The nanobody covered a largely helical surface of a tail assembly chaperone from Pseudomonadota, where exposed hydrophobic side chains lay among charged ones, flanked by a loop and the basic C-terminal tail. Every gain, loss and tie described here was estimated by computation, as was every structure, and none was measured.

Target sequence: MFQIAGQSDQIKYPVKVQFTEESGKTATKTFTAHFPRLPQSEIDDLVSRAKPADSANPLGVDDRLTDDELARKILIGWDDVTDDQGQPVEFSPAMRDKLLDIHPVRPSVIAAWFEQITGGKRKN

Starting nanobody: DVQLQESGGGSVQAGGSLTLSCTASGLVSGIIFEGWYRQAPGKERELIATINITGTTYYKDSVQGRFIITRDNTGDNTKSTVTLQMNRLKPEDTAVYYCNTYDYYNGRDTWGQGTRVTVSS

The two are predicted to dock like this:
Amino acid sequence: MFQIAGQSDQIKYPVKVQFTEESGKTATKTFTAHFPRLPQSEIDDLVSRAKPADSANPLGVDDRLTDDELARKILIGWDDVTDDQGQPVEFSPAMRDKLLDIHPVRPSVIAAWFEQITGGKRKN
Amino acid sequence: DVQLQESGGGSVQAGGSLTLSCTASGLVSGIIFEGWYRQAPGKERELIATINITGTTYYKDSVQGRFIITRDNTGDNTKSTVTLQMNRLKPEDTAVYYCNTYDYYNGRDTWGQGTRVTVSS
């Protein structure tokens, strides 16, 4: 059943963040991102703006979104994020920016969003 | 890293058809753009067809209606395969065809080594 007016304005989607530990082994930590439910036209716009225009890709745009700008547009909330004492961290723009600055969280969030808009057909 | 593997080039008579394939492997979830370029001898490389992750396509005017770019995300979802169906080929389509992808996660373009297409009169 498809209900035109009843869809949530947010999509909850897992973000898998892979860290390299001191031993060289990979540890995976997961949190739930809240992504905006965007019209298809806005998804198309964001995707087209994610690649700079140049001689190799003339379909890029001059006002390309940086990784930071894209991540800030798509990460609008979360669940399952805690501080170093195990206390839940409430979403805010300041805490979003702090979380995104922890490598490799920013690229992991962006990759999860690309996965979400393609219905999970492209995975790492 | 992303790796590209091209196939499908060859020789064909004018009016014939060929299908080129480009398979991307590695960290494919960050690929937001895939395309085909070609370079005829003595000419600059030109973009001829693209497809992005939402399926939006572009075609250069000289190939519009004759070439079809599609993406196949079925089967092994750790790979991305893009095909270029080239129909009603003309001698002026003779060139080396390159596939290209932009990997958003690593912030760079990756190019294939090229596959030659020759169209005889």
């Amino acid at each position: 059943m498809f209900q035109i007016a009843g869809q949530s304005d947010q999509i909850k989607y897992p973000v898998k963040v892979q860290f390299t530990e001191e031993s060289g082994k990979t540890a995976t930590k997961t949190f739930t991102a809240h992504f905006p439910r965007l019209p298809q036209s806005e998804i198309d716009d964001l995707v087209s703006r994610a690649k700079p225009a140049d001689s190799a890709n003339p379909l890029g745009v001059d006002d390309r979104l940086t990784d930071d700008e894209l991540a800030r547009k798509i990460l609008i909330g979360w669940d399952d994020v805690t501080d170093d004492q195990g206390q839940p961290v409430e979403f805010s723009p300041a805490m979003r920016d702090k979380l995104l600055d922890i490598h490799p969280v920013r690229p992991s969030v962006i990759a999860a969003w690309f996965e979400q808009i393609t219905g999970g057909k492209r995975k790492n | 890293d992303v790796q590209l593997q091209e196939s499908g080039g060859g020789s064909v008579q004018a009016g014939g058809s060929l299908t080129l394939s480009c398979t991307a492997s590695g960290l494919v979830s960050g690929i937001i753009f895939e395309g085909w370029y070609r370079q005829a001898p003595g000419k600059e490389r030109e973009l001829i067809a693209t497809i992005n992750i939402t399926g939006t396509t572009y075609y250069k005017d000289s190939v519009q209606g004759r070439f079809i770019i599609t993406r196949d995300n079925t089967g092994d979802n750790t790979k991305s395969t893009v095909t270029l169906q080239m129909n009603r080929l003309k001698p002026e389509d003779t060139a080396v065809y390159y596939c290209n992808t932009y990997d958003y996660y690593n912030g760079r373009d990756t190019w294939g080594q090229g596959t030659r297409v020759t169209v005889s009169s």

Residues are numbered sequentially along each chain, without an antibody numbering scheme. Each round altered the best design so far and was compared with it.

Round 1 put serine in place of Ile53 and methionine in place of Tyr58, both in CDR2, and the pair underperformed in silico. Ile53 had nestled against the target's Val47, Phe114, Ile117 and Thr118, while Tyr58 lay on its Leu59. The variant could not be placed reliably. Small, polar serine seemed ill suited to that hydrophobic patch, but either change could have been responsible.

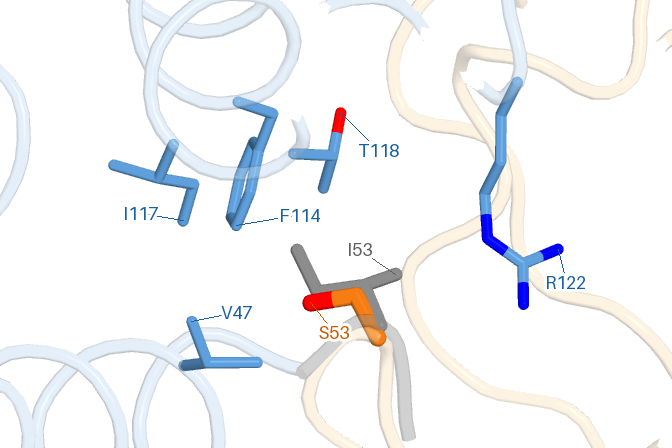
Serine (orange) in place of Ile53 (gray), with the target's Val47, Phe114, Ile117 and Thr118 in blue. Each close-up shows one of several predicted models, with close polar atoms joined by dashes; a bond that most other predictions lack is treated as absent in the text.

Aspartate in place of Tyr105, in CDR3, was predicted to be deleterious in round 2. The tyrosine had rested on the target's Pro107, and no dependable binding arrangement emerged without it. A short, charged side chain was probably a poor partner for the nonpolar proline ring.

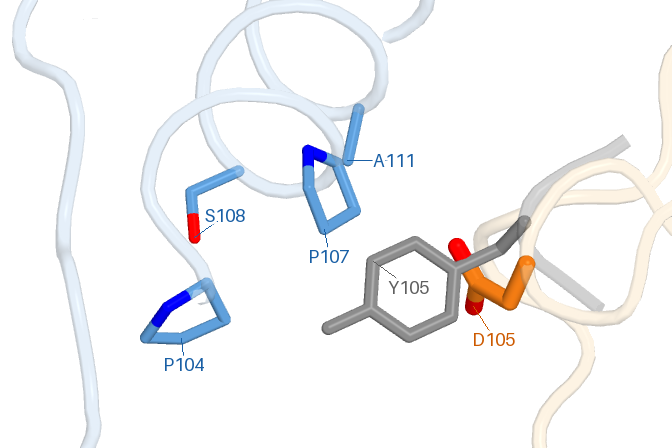
Aspartate in place of Tyr105, near the target's Pro107 and Ala111.

Round 3 tried alanine in place of Asp109, also in CDR3, and it underperformed in silico. The aspartate had formed a salt bridge with the target's Lys51, which a methyl group cannot do. That loss may have mattered, although the variant's placement was too uncertain to tell.

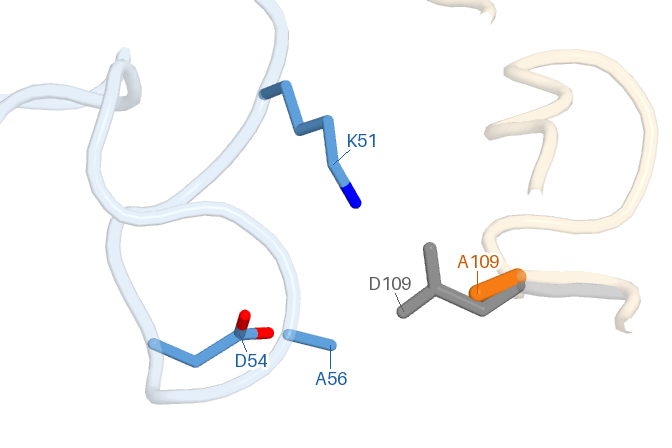
Alanine in place of Asp109, overlaid on the earlier pose beside the target's Lys51 and Asp54.

In round 4, phenylalanine in place of CDR1's Leu27 and glutamate in place of CDR2's Thr56 were together predicted to be deleterious. The original residues had only grazed the target's Asn124 and Asp44, respectively. Glutamate might have been repelled by that aspartate, but with no trustworthy model of the complex, the cause stayed open.

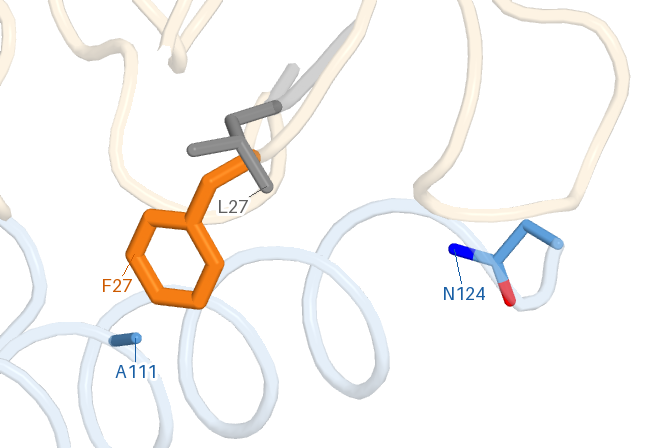
Phenylalanine in place of Leu27, with the target's Ala111 and Asn124.

Threonine in place of Asn52, in CDR2, was predicted to be neutral in round 5. Both small polar residues leaned on the target's Val47. Elsewhere, the nanobody's Ser29 lost its hydrogen bond to the target's Asn124, and framework Tyr37 let go of the target's Ala56, at no evident net cost. The change was not kept.

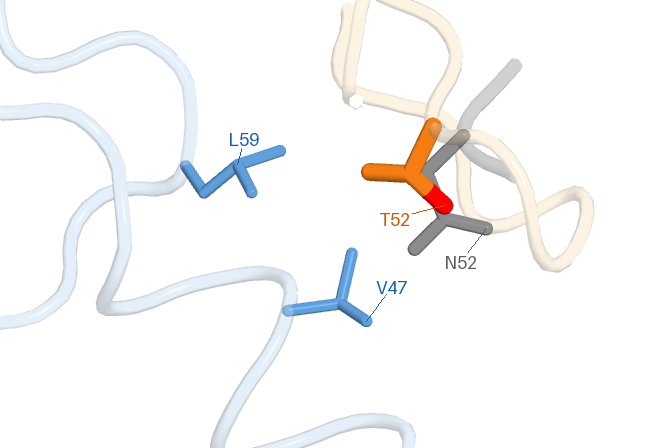
Threonine in place of Asn52, beside the target's Val47 and Leu59.

Round 6 combined tryptophan in place of Tyr58 with glycine in place of CDR3's Tyr102, and this design underperformed in silico. The tyrosines had covered the target's Leu59 and its Lys51 and Pro52, respectively. Glycine removed a whole ring and tryptophan demanded more room; either might explain why the variant found no convincing position.

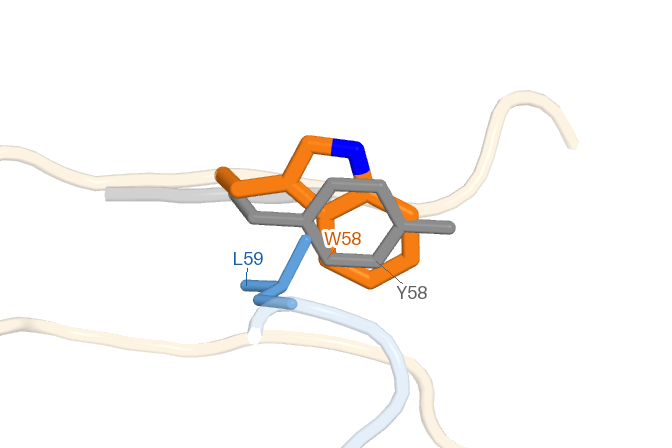
Tryptophan in place of Tyr58, overlaid on the earlier pose next to the target's Leu59.

With glycine in place of CDR1's Ser29 and histidine in place of Tyr102, round 7 also underperformed in silico. Ser29 had touched the target's Lys123 and hydrogen-bonded to its Asn124. Glycine offered the tail no side chain, and histidine offered the target's Lys51 and Pro52 a smaller, more polar ring. The modelled complex was too doubtful to show which mattered.

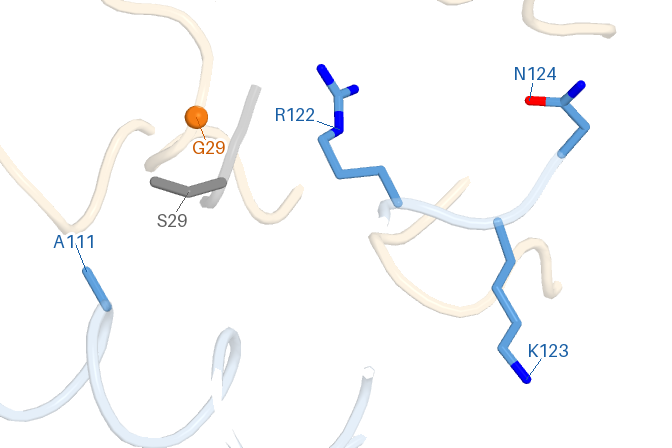
Glycine in place of Ser29, near the target's Arg122, Lys123 and Asn124.

Round 8 introduced lysine in place of CDR2's Thr50 and glutamine in place of Ile53, a combination predicted to be deleterious. Thr50 had sat against the target's Leu59, and Ile53 on the patch around its Val47 and Phe114. No reliable arrangement was found, plausibly because charged or polar groups now faced greasy surfaces.

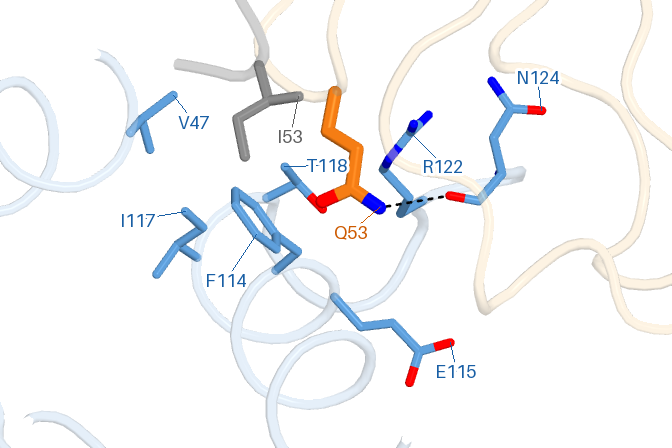
Glutamine in place of Ile53, facing the target's Val47, Phe114, Ile117 and Thr118.

Phenylalanine in place of Thr54, in CDR2, underperformed in silico in round 9. The threonine had hydrogen-bonded to the target's Asp44. A bulky ring without a hydroxyl likely suited that acidic neighbor poorly, though the variant's position remained unresolved. The starting nanobody was still the best design so far.

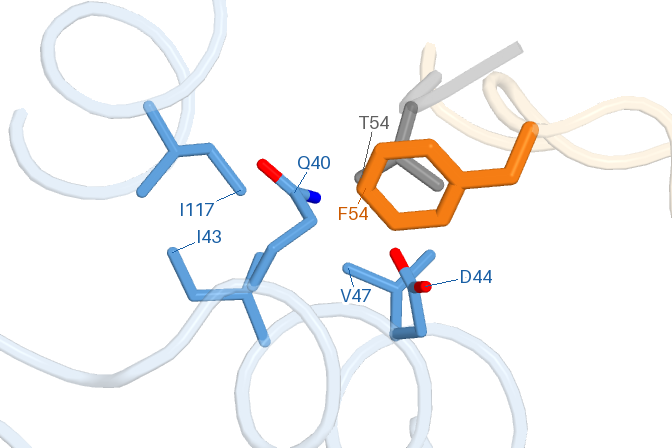
Phenylalanine in place of Thr54, near the target's Gln40, Asp44 and Ile117.

In round 10, phenylalanine in place of Tyr105 outperformed the starting design in silico by a wide margin. Where tyrosine had reached only the target's Pro107, phenylalanine also met its Ile110, Ala111 and Phe114. Shedding the hydroxyl, which is costly to bury without a partner, apparently let the ring settle onto the hydrophobic helix face. Phe105 was carried forward.

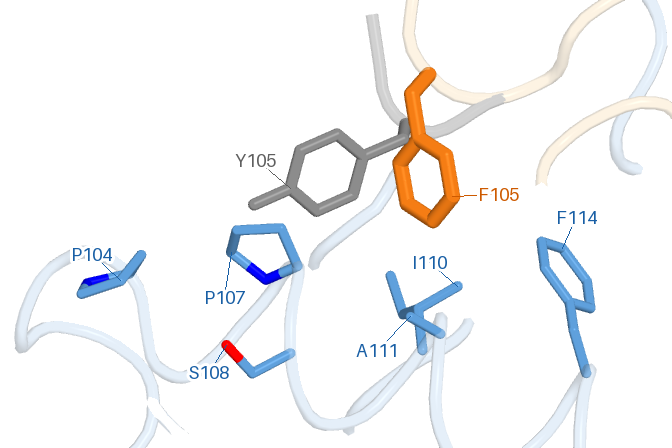
Phenylalanine in place of Tyr105, against the target's Pro107, Ile110, Ala111 and Phe114.

Aspartate in place of the neighboring Tyr104 was predicted to be strongly deleterious in round 11. This tyrosine had lain against the target's Ala50, Asp67, Leu70, Ile110 and Phe114 while hydrogen-bonding to Asp67. The variant had no credible placement. Aspartate lacked the ring and would have brought a like charge toward that acidic residue.

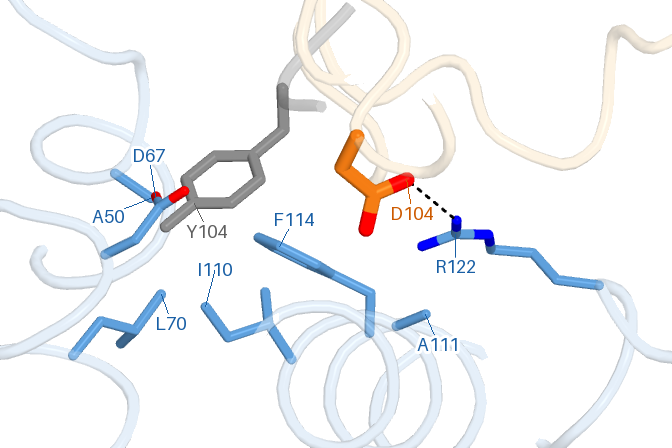
Aspartate in place of Tyr104, with the target's Ala50, Asp67, Leu70 and Phe114.

Round 12 put asparagine in place of Tyr104 and underperformed badly in silico. Again the complex could not be modelled with confidence. Since asparagine is uncharged, repulsion alone could not explain both results; a short side chain presumably could neither fill the hydrophobic site nor reach the target's Asp67.

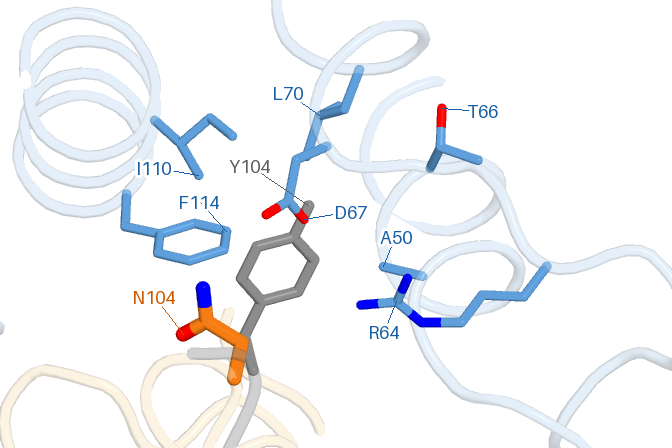
Asparagine in place of Tyr104, overlaid on the earlier pose near the target's Asp67, Leu70 and Ile110.

Round 13 paired leucine in place of Ser29 with tryptophan in place of Tyr102, and together they were predicted to be beneficial. In the best design so far, Ser29 had only hydrogen-bonded to the target's Asn124. Leucine bonded to that residue through the backbone and also touched the target's Ala111, Phe114, Glu115, Arg122 and Lys123. Tryptophan kept the target's Lys51 and Pro52 covered and extended to its Ala50, which the nanobody's Ile32 gave up. Framework Ser80 gained a hydrogen bond to the target's Arg122. Broader nonpolar coverage probably helped, but neither change could be credited alone. Both were kept.

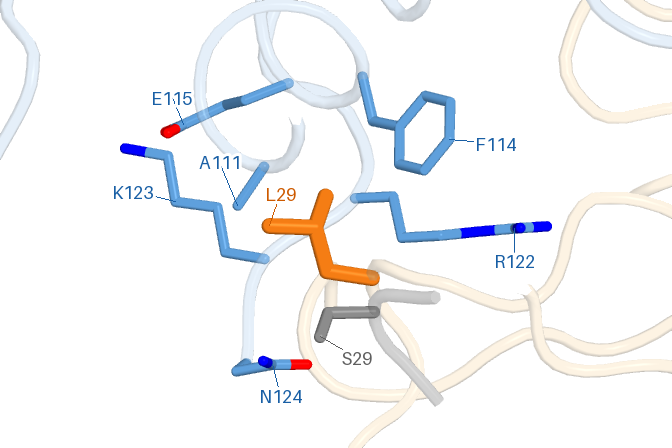
Leucine in place of Ser29, among the target's Ala111, Phe114, Glu115, Arg122 and Lys123.

Phenylalanine in place of Gly30, in CDR1, underperformed in silico in round 14. Glycine had merely brushed the target's Phe114, whereas the new ring lay on both Ala111 and Phe114. However, the nanobody's Leu29 lost those same partners, and its Phe105 lost the target's Phe114. The added bulk seemed to displace neighbors from a surface already occupied.

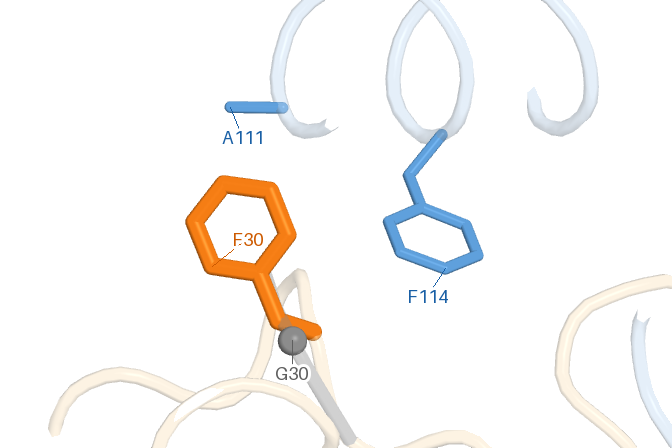
Phenylalanine in place of Gly30, beside the target's Ala111 and Phe114.

Round 15 tested glycine in place of Tyr104, which was predicted to be highly deleterious. With nothing to supply the tyrosine's packing or its hydrogen bond to the target's Asp67, no firm placement emerged. As with aspartate and asparagine, the missing aromatic side chain was the likeliest cause.

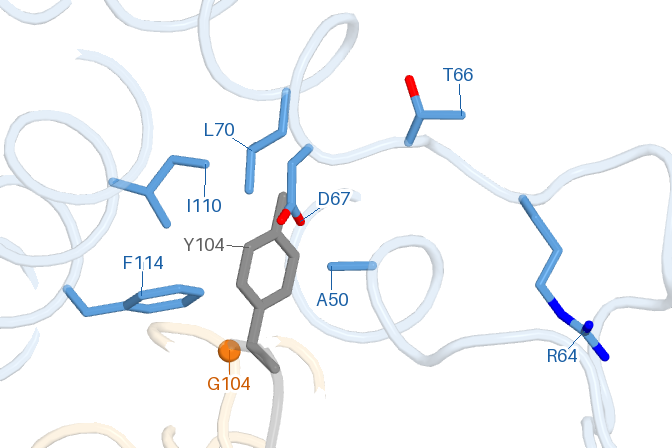
Glycine in place of Tyr104, near the target's Ala50, Asp67, Leu70, Ile110 and Phe114.

In round 16, phenylalanine in place of Leu29 and tyrosine in place of CDR1's Phe33 underperformed sharply in silico. Of leucine's partners on the target, phenylalanine retained only Ala111. Tyr33 held on to the target's Lys51 and Leu59 but lost its Val47 and Ser48. The nanobody's Asn52 and Thr56 also parted from the target's Asp44, and Ser80 from its Arg122. New contacts from Tyr37 to the target's Asn57 backbone and from Asn52 to its Val47 evidently did not compensate. Either larger side chain could have disturbed the fit.

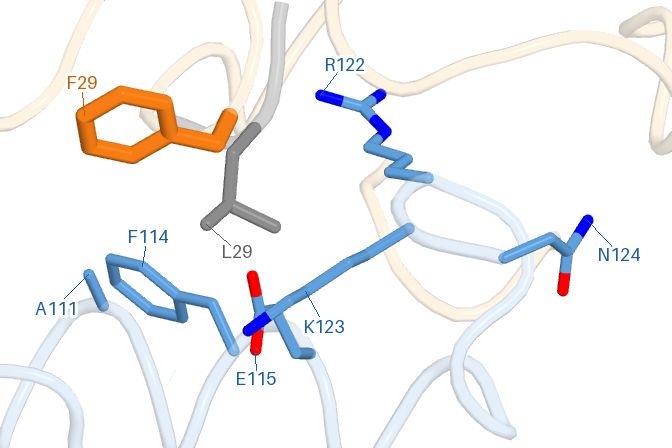
Phenylalanine in place of Leu29, with the target's Ala111, Phe114, Arg122 and Asn124.

Isoleucine in place of Phe105 was predicted to be severely deleterious in round 17. It touched only the target's Ala111, losing Pro107, Ile110 and Phe114. Hydrophobicity alone thus seemed insufficient: the shorter, branched side chain did not span the surface that the flat ring had covered.

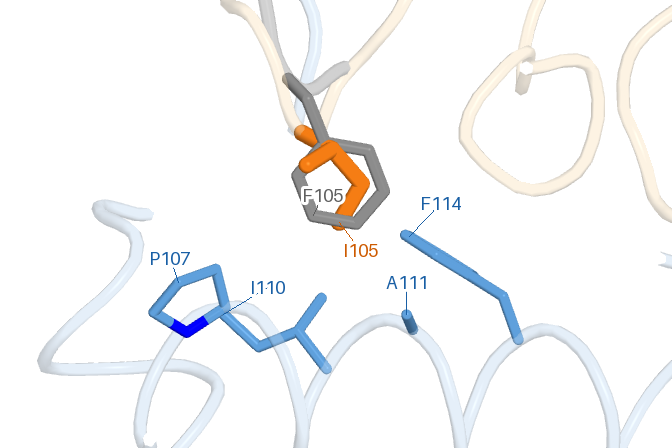
Isoleucine in place of Phe105, near the target's Pro107, Ile110, Ala111 and Phe114.

The best design overall came from round 13 and carried Leu29, Trp102 and Phe105. It far outperformed the starting nanobody in silico, although its interface was predicted with only moderate confidence.

Final nanobody: DVQLQESGGGSVQAGGSLTLSCTASGLVLGIIFEGWYRQAPGKERELIATINITGTTYYKDSVQGRFIITRDNTGDNTKSTVTLQMNRLKPEDTAVYYCNTWDYFNGRDTWGQGTRVTVSS

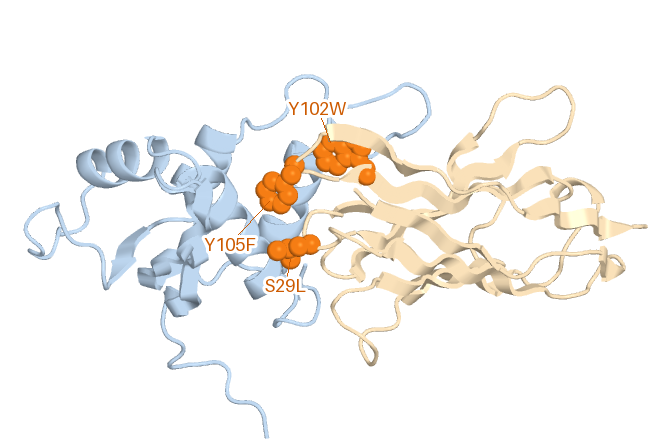
The final complex, with the target pale blue, the nanobody pale orange and the changed side chains as orange spheres.

The predictions favored a binder that gathered well-fitted hydrophobic side chains around the target's Phe114. The clearest preferences were in CDR3: tyrosine at 104, filling a nonpolar site while bonding to the target's Asp67, and phenylalanine at 105, spanning the helix face beside its Pro107. Leu29 and Trp102 were favored as a pair, covering the target's helix and tail on one side and its Ala50, Lys51 and Pro52 on the other. Retaining Ile53, Phe33 and Tyr58 against the target's Val47 and Leu59 also looked sensible, though each was only changed alongside another residue.

At the edges, the predictions favored a hydrogen-bonding residue at binder position 54 for the target's Asp44, and accepted asparagine or threonine at 52. Asp109 was preferred to alanine early on, but in the final model it sat near the target's like-charged Asp54 without its salt bridge, leaving its role uncertain. The computed outcomes argued against short side chains at 104, aspartate or isoleucine at 105, and added bulk at 30 that won contacts at its neighbors' expense.